A binder for this site on a VOC family protein from Kribbella faced a mixed chemical problem. Nonpolar side chains lay among backbone groups, acids and arginines, and any helix covering the greasy parts also had to accommodate their polar neighbors.

Target sequence: MKLLFELRPVEHLEASVDYYRGLGLEPIAWPSDDTALLGERGHRPTIALVRDPAEGALGGGGVYDVGDVDTFFEEHRDLDWLLSPADSPLGRYAVFADRTGTAVRLLDPAPGDGAEPSGTTERRLARL

Starting minibinder, 68 residues in three helices: QSDLFVSMAIIIQSHRTFKKNPKWRERYRDLLVEELEEYIKEVEENGGSEDEQALAREAEEFLAFLKS

The two are predicted to dock like this:
């Protein structure tokens, strides 16, 4: 498991971006109207701000790369899955609860089919 | 994949979002123009893989959108 970034659920995306800019982070990208990636310019993002009540209900936390998320899910079906693998603006996404009930977020930045992005954009996400 | 290529692939995702939410074009134009121009220049000077060149063409489209 490799940490990708911290996910922070927010109610107001633009206001939250402004808040973190005041602390020295910069917005890097906007994968959707409800998602902003922040970090140091020229580097991979360190924080994802996500306006999604379902994420708010889970609380903030780390997002991990485990390779192919669908394969990981099939190999570990006995885990307490809160969200089975699904497409998201950030890629293929799943969530399970650990032994303490803590949400563990998984992300494969391979192309997601949930949005209607250009074919070139999808191919690039698959390379991440 | 180079860090430069991966970073630009992430940045390019914003193009679709900004088409749907054009107020962000004005707000973030200067930030993104610099990143896009840097990538395009790097690929032009060093030649790139087929994928790096394709991404540079997408960066040019996003750059044109930001400057329009």
């Amino acid at each position: 498991m490799k940490l990708l970034f911290e996910l922070r659920p927010v109610e107001h995306l633009e206001a939250s971006v402004d808040y973190y800019r005041g602390l020295g982070l910069e917005p890097i990208a906007w994968p959707s109207d409800d998602t902003a990636l922040l970090g140091e310019r020229g580097h991979r993002p360190t924080i994802a701000l996500v306006r999604d009540p379902a994420e708010g209900a889970l609380g903030g936390g780390g997002v991990y790369d485990v390779g192919d998320v669908d394969t990981f899910f099939e190999e570990h079906r006995d885990l307490d899955w809160l969200l089975s693998p699904a497409d998201s603006p950030l890629g293929r996404y799943a969530v399970f609860a650990d032994r303490t009930g803590t949400a563990v977020r998984l992300l494969d930045p391979a192309p997601g089919d949930g949005a209607e992005p250009s074919g070139t954009t999808e191919r690039r996400l698959a390379r991440l | 994949q180079s860090d430069l290529f991966v970073s630009m692939a992430i940045i390019i995702q914003s193009h679709r979002t900004f088409k749907k939410n054009p107020k962000w074009r004005e707000r973030y134009r200067d930030l993104l123009v610099e990143e896009l121009e840097e990538y395009i220049k790097e690929v032009e000077e060093n030649g790139g893989s087929e994928d790096e060149q394709a991404l540079a063409r997408e960066a040019e489209e996003f750059l044109a959108f930001l400057k329009s």

All structures and outcomes described here were computed, and none was measured.

## Variant 1: position 24

Changing tryptophan 24 to leucine, in helix 2, gave a far better predicted binder. The tryptophan had touched the target's Leu13, Glu14, Trp30 and Asp33 and hydrogen-bonded to Glu14, whereas leucine kept only Trp30. Binder Leu31 also reached target Glu26, and binder Arg27 lost its salt bridge to target Asp18. These contacts did not readily explain the gain. The variant became the working design.

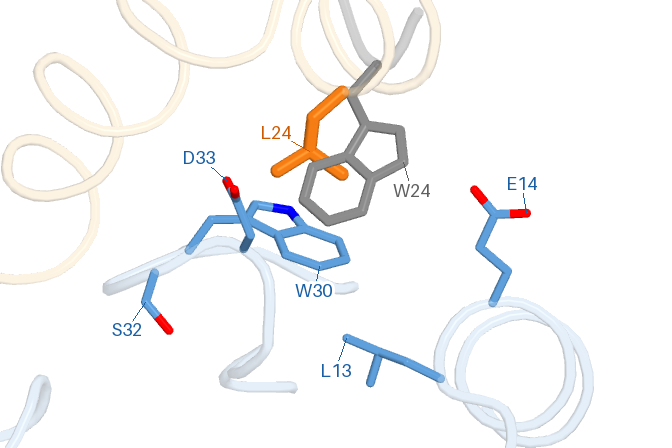
Tryptophan 24 (gray) to leucine (orange), with target residues including Glu14, Trp30 and Asp33 in blue. Dashes in these pictures mark polar contacts in a single prediction; the description keeps to bonds found in a majority of the models.

## Variant 2: positions 14 and 27

With serine 14 to glutamate and arginine 27 to lysine, predicted affinity fell sharply, and neither was kept. The serine had hydrogen-bonded to the backbone of target Trp30, and the arginine had paired with target Glu14. The variant could not be placed reliably, but a long, charged side chain may have fitted badly where serine met the backbone.

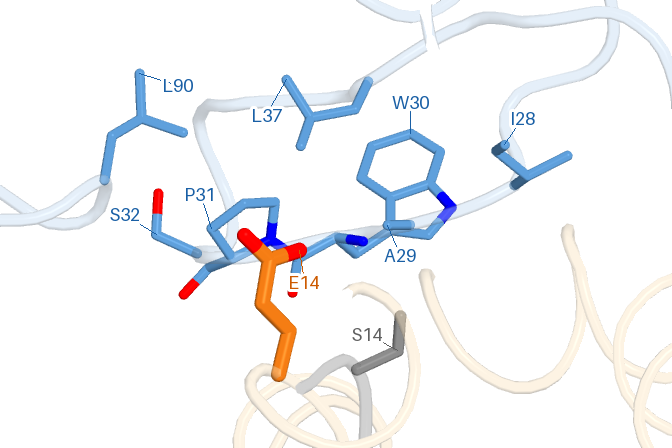
Serine 14 to glutamate, overlaid on the earlier pose near target Ala29, Trp30 and Pro31.

## Variant 3: positions 11 and 54

Isoleucine 11 to alanine with alanine 54 to arginine was superior by the score, and both were carried forward. The isoleucine had rested against target Ile28, which alanine only grazed, while Arg54 found no lasting partner. Binder Ser7 now reached target Gly42, and binder Gln13 and Arg16 reached target Pro31, although helices 2 and 3 lost some contacts. Helix 1 may have settled closer, but neither substitution could be credited alone.

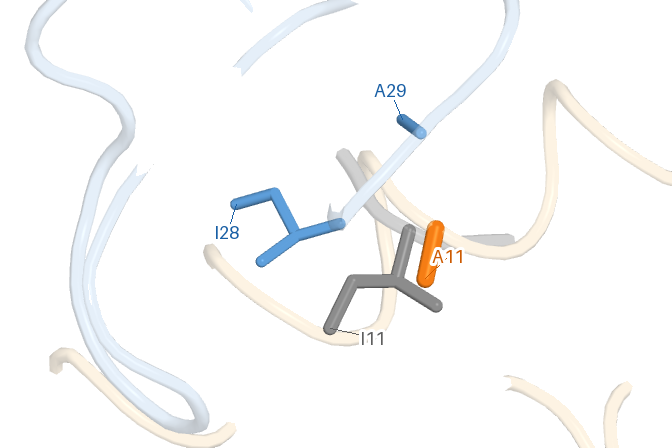
Isoleucine 11 to alanine beside target Ile28 and Ala29.

## Variant 4: positions 12 and 54

Isoleucine 12 to glycine and arginine 54 to lysine made a poorer predicted binder and were dropped. Neither original residue had steadily engaged the target, yet the binder shifted, and its Arg16 lost a hydrogen bond to the backbone of target Pro31. Despite new contacts elsewhere, flexible glycine may have weakened helix 1.

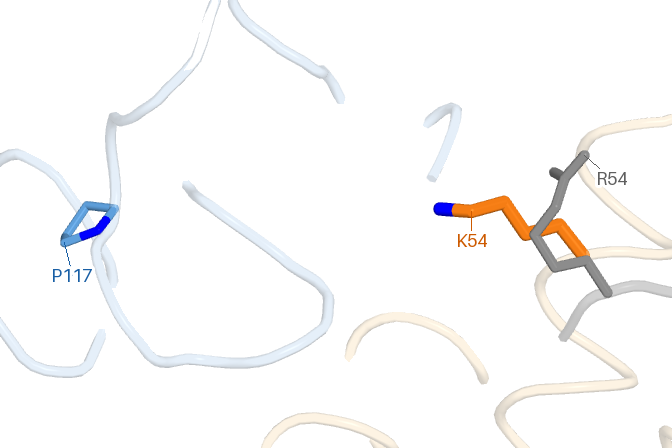
Arginine 54 to lysine, shown with target Pro117.

## Variant 5: positions 12 and 27

Combining isoleucine 12 to lysine with arginine 27 to leucine lowered predicted affinity greatly, so the working design stood. The arginine had formed salt bridges with target Glu14 and Asp18, which leucine could not replace. The new lysine only brushed target Gly112 and Asp113, and the binder moved. Lost charge pairing was a plausible cause, though it was not isolated.

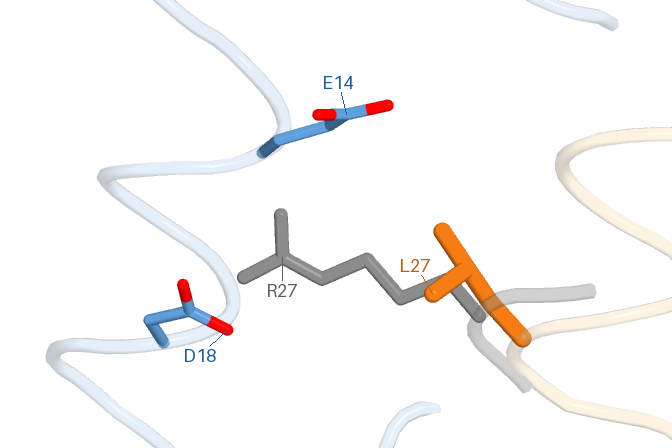
Arginine 27 to leucine near target Glu14 and Asp18.

## Variant 6: positions 27 and 35

Arginine 27 to lysine with glutamate 35 to tryptophan left predicted affinity about level, and neither was adopted. Lysine preserved the salt bridges to target Glu14 and Asp18, suggesting that either positive residue could serve. Tryptophan kept the glutamate's contact with target Arg41 and added Ile28. This tolerance of lysine pointed to position 14 as the likelier problem in variant 2.

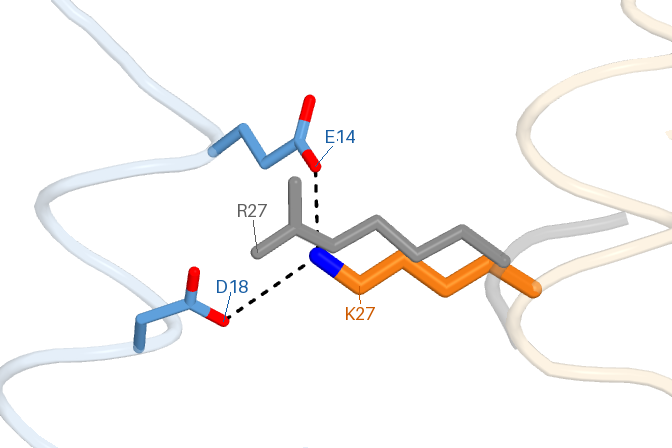
Arginine 27 to lysine near target Glu14 and Asp18.

## Variant 7: positions 6 and 24

Valine 6 to phenylalanine plus leucine 24 to tyrosine proved far inferior by the score and was set aside. Valine had touched target Arg44 and Leu128, but phenylalanine retained only Arg44. Tyrosine stayed against target Trp30 and added a hydrogen bond to the backbone of target Asp33, so an extra bond was no guarantee of improvement.

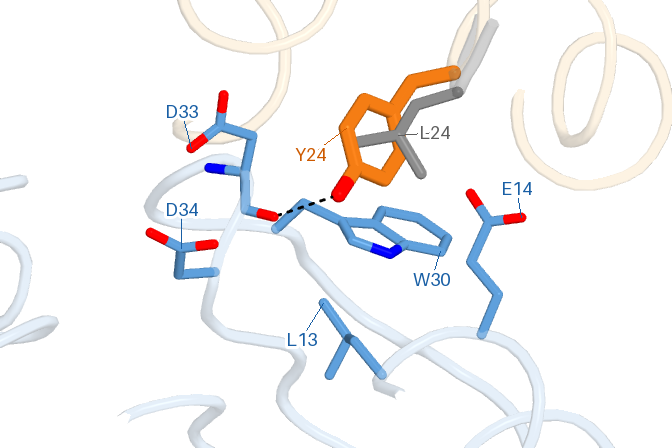
Leucine 24 to tyrosine among target Glu14, Trp30 and Asp33.

## Variant 8: positions 10 and 32

After isoleucine 10 to tyrosine and leucine 32 to tyrosine, predicted affinity rose, and both entered the working design. Position 10 kept target Pro45 and exchanged Leu125 for the target's strand residues Phe5 and Leu37. Leucine 32 had scarcely reached target Ile28, whereas tyrosine lay against Ile28 and Trp30 and hydrogen-bonded to the target backbone at Pro27, Ile28 and Ala29. A ring tipped with a hydroxyl seemed suited to this mixed surface, although each tyrosine's share was unknown.

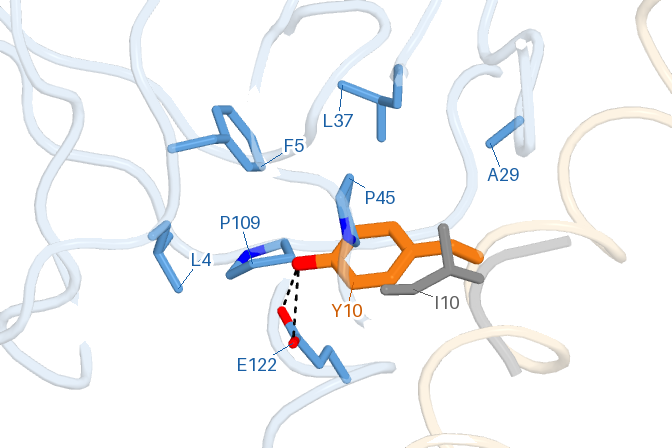
Isoleucine 10 to tyrosine among target Phe5, Leu37 and Pro45.

## Variant 9: position 3

Aspartate 3 to glutamate produced a much poorer predicted binder, and aspartate stayed. It had hydrogen-bonded to target His43 and formed a salt bridge with target Arg44, whereas glutamate merely skimmed that loop. The binder shifted, and its Tyr10 lost target Phe5. Since the charge was unchanged, side-chain length probably mattered.

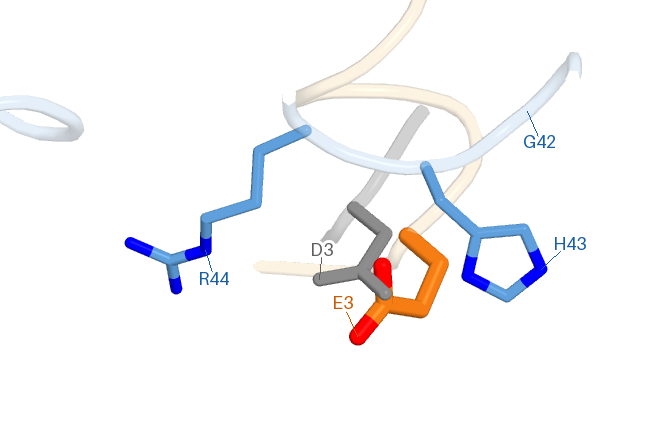
Aspartate 3 to glutamate beside target Gly42, His43 and Arg44.

## Variant 10: positions 5 and 11

Phenylalanine 5 to valine and alanine 11 to glutamate made little difference to predicted affinity and were not retained. Valine touched target Leu125 as the ring had, and glutamate, like alanine, only grazed target Ile28 and Ala29. Both positions appeared tolerant.

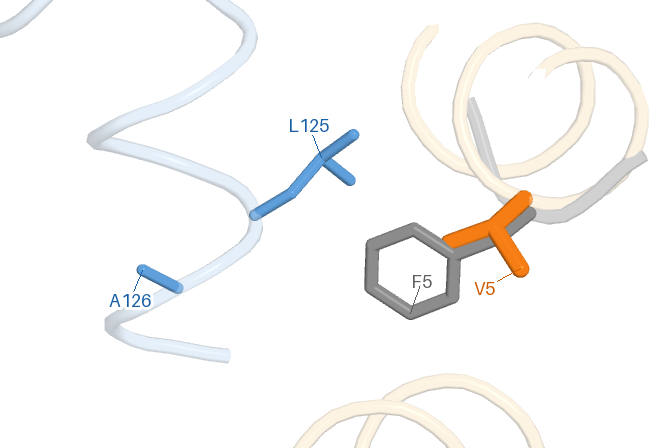
Binder phenylalanine 5 to valine near target Leu125 and Ala126.

## Variant 11: positions 16 and 35

Arginine 16 to proline with glutamate 35 to tyrosine was far inferior by the score and was discarded. The original residues had formed salt bridges with target Asp113 and Arg41, respectively. No dependable complex emerged. Besides the lost charges, proline, which lacks a backbone amide hydrogen, may have disrupted helix 1.

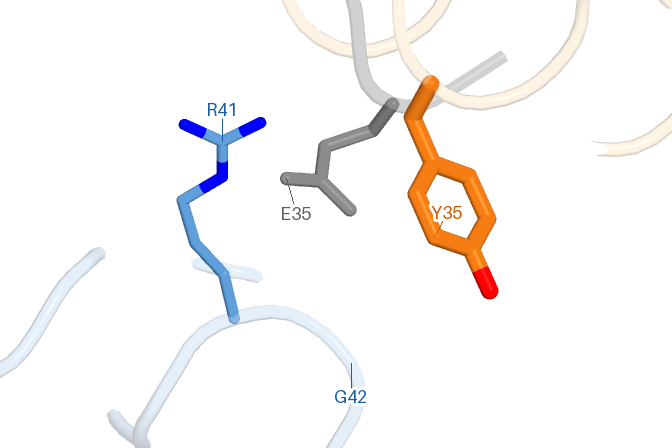
Glutamate 35 to tyrosine, superimposed on the earlier pose near target Arg41 and Gly42.

## Variant 12: positions 1 and 10

With glutamine 1 to tryptophan and tyrosine 10 to aspartate, predicted affinity fell steeply, leaving the working design unchanged. The glutamine had made only glancing contacts, while the tyrosine had covered target Phe5, Leu37 and Pro45. The new arrangement was uncertain, but putting a carboxylate against that nonpolar patch was probably costly.

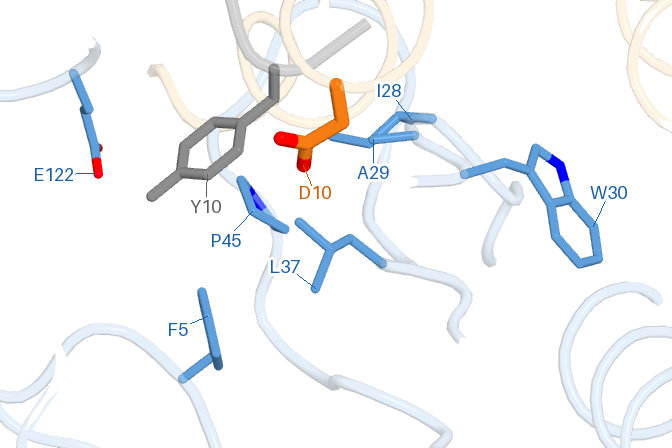
Tyrosine 10 to aspartate, overlaid on the earlier pose among target Phe5, Leu37 and Pro45.

## Variant 13: positions 28 and 51

Tyrosine 28 to valine and aspartate 51 to arginine yielded a far poorer predicted binder, and both were rejected. The tyrosine had hydrogen-bonded to target Glu14 and leaned on target Pro27 and Trp30, while the aspartate had hardly met the target. Valine lacked both the reach and the hydroxyl, a plausible explanation, though there was no reliable pose to check it against.

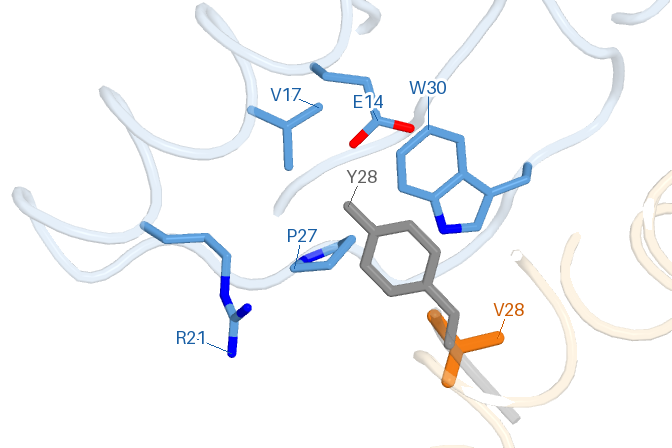
Tyrosine 28 to valine near target Glu14, Pro27 and Trp30.

## Variant 14: positions 1 and 31

Glutamine 1 to tyrosine plus leucine 31 to phenylalanine was roughly equal by the score and was not carried forward. Position 1, previously in faint contact, touched target Glu122 and bonded through its backbone to target Arg44. Position 31 kept target Arg41 and traded Pro27 for Glu26 and Ile28. The added contacts brought no evident benefit.

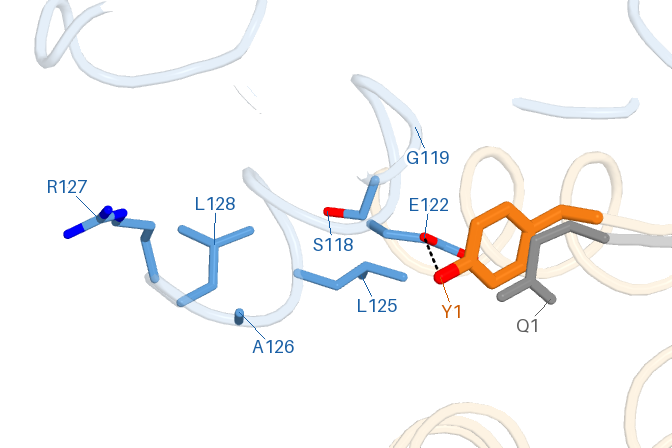
Glutamine 1 to tyrosine near target Glu122, Ala126 and Arg127.

## Variant 15: position 24

When leucine 24 to tyrosine was tried alone, predicted affinity held about steady, and leucine remained. Tyrosine kept target Trp30 and added hydrogen bonds to target Glu14 and the Asp33 backbone, which perhaps only replaced bonds to water. This cast suspicion on binder Phe6 in variant 7, although the working design had changed since then.

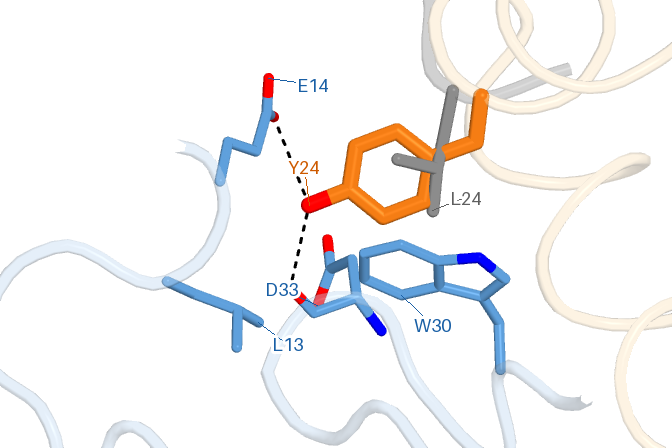
Leucine 24 to tyrosine with target Leu13, Glu14, Trp30 and Asp33.

## Variant 16: positions 14 and 27

Serine 14 to isoleucine with arginine 27 to serine gave a much poorer predicted binder, and neither was kept. Its placement was unresolved. Isoleucine had no hydroxyl for the backbone of target Trp30, and serine had no charge for target Glu14 and Asp18, so either loss could have contributed.

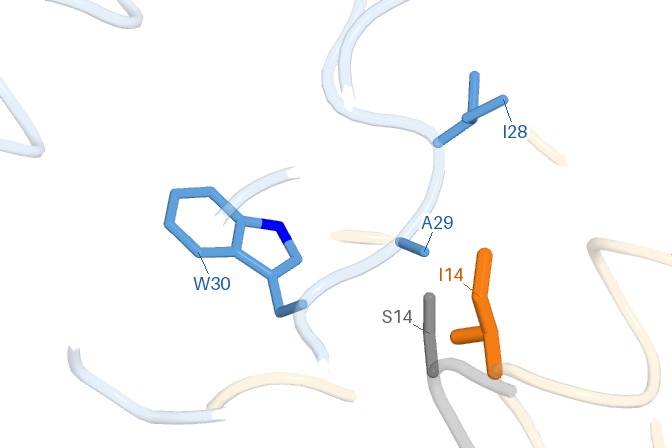
Serine 14 to isoleucine beside target Ile28, Ala29 and Trp30.

## Variant 17: position 18

On changing phenylalanine 18 to glycine, predicted affinity fell heavily, so phenylalanine stayed. Its ring had rested on target Trp30, and without it no trustworthy pose was found. Glycine probably both removed that packing and loosened the helix.

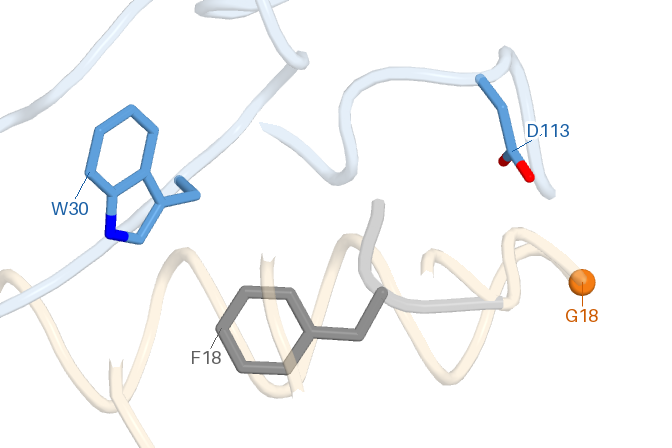
Phenylalanine 18 to glycine, laid onto the earlier pose with target Trp30 and Asp113.

## What the target wants from a binder

The best design overall was variant 8, a far better predicted binder than the start. It carried Tyr10, Ala11, Leu24, Tyr32 and Arg54, and its interface was modelled with confidence.

Final sequence: QSDLFVSMAYAIQSHRTFKKNPKLRERYRDLYVEELEEYIKEVEENGGSEDEQRLAREAEEFLAFLKS

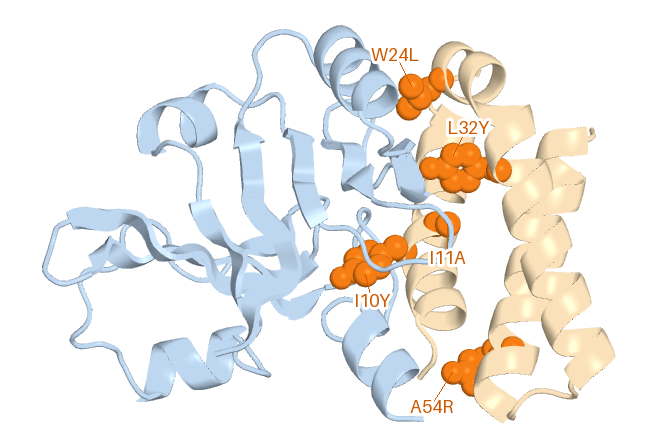
The whole final complex, with the target pale blue, the binder pale orange and side chains that differ from the start as orange spheres.

The predictions favored surrounding target Trp30 with the binder's aromatic Phe18, Tyr28 and Tyr32, with leucine or tyrosine at 24 in place of tryptophan. They also favored hydroxyls able to meet the nearby target backbone, as on binder Ser14 and Tyr32, and a ring at binder position 10 over target Phe5, Leu37 and Pro45. Around this core, the preferred charges were a short acid at position 3 for target His43 and Arg44, and arginine or lysine at 27 for target Glu14 and Asp18. Only positions 3, 18 and 24 were tested singly, so the other preferences remained inferences.

The predictions argued against lengthening Asp3 or removing the ring at 18. Less directly, they disfavored glycine or proline elsewhere in helix 1, bulk at 6 or 14, an acid at 10, a neutral residue at 27 and a small one at 28. Positions 1, 5, 11, 31 and 35 appeared to leave more freedom.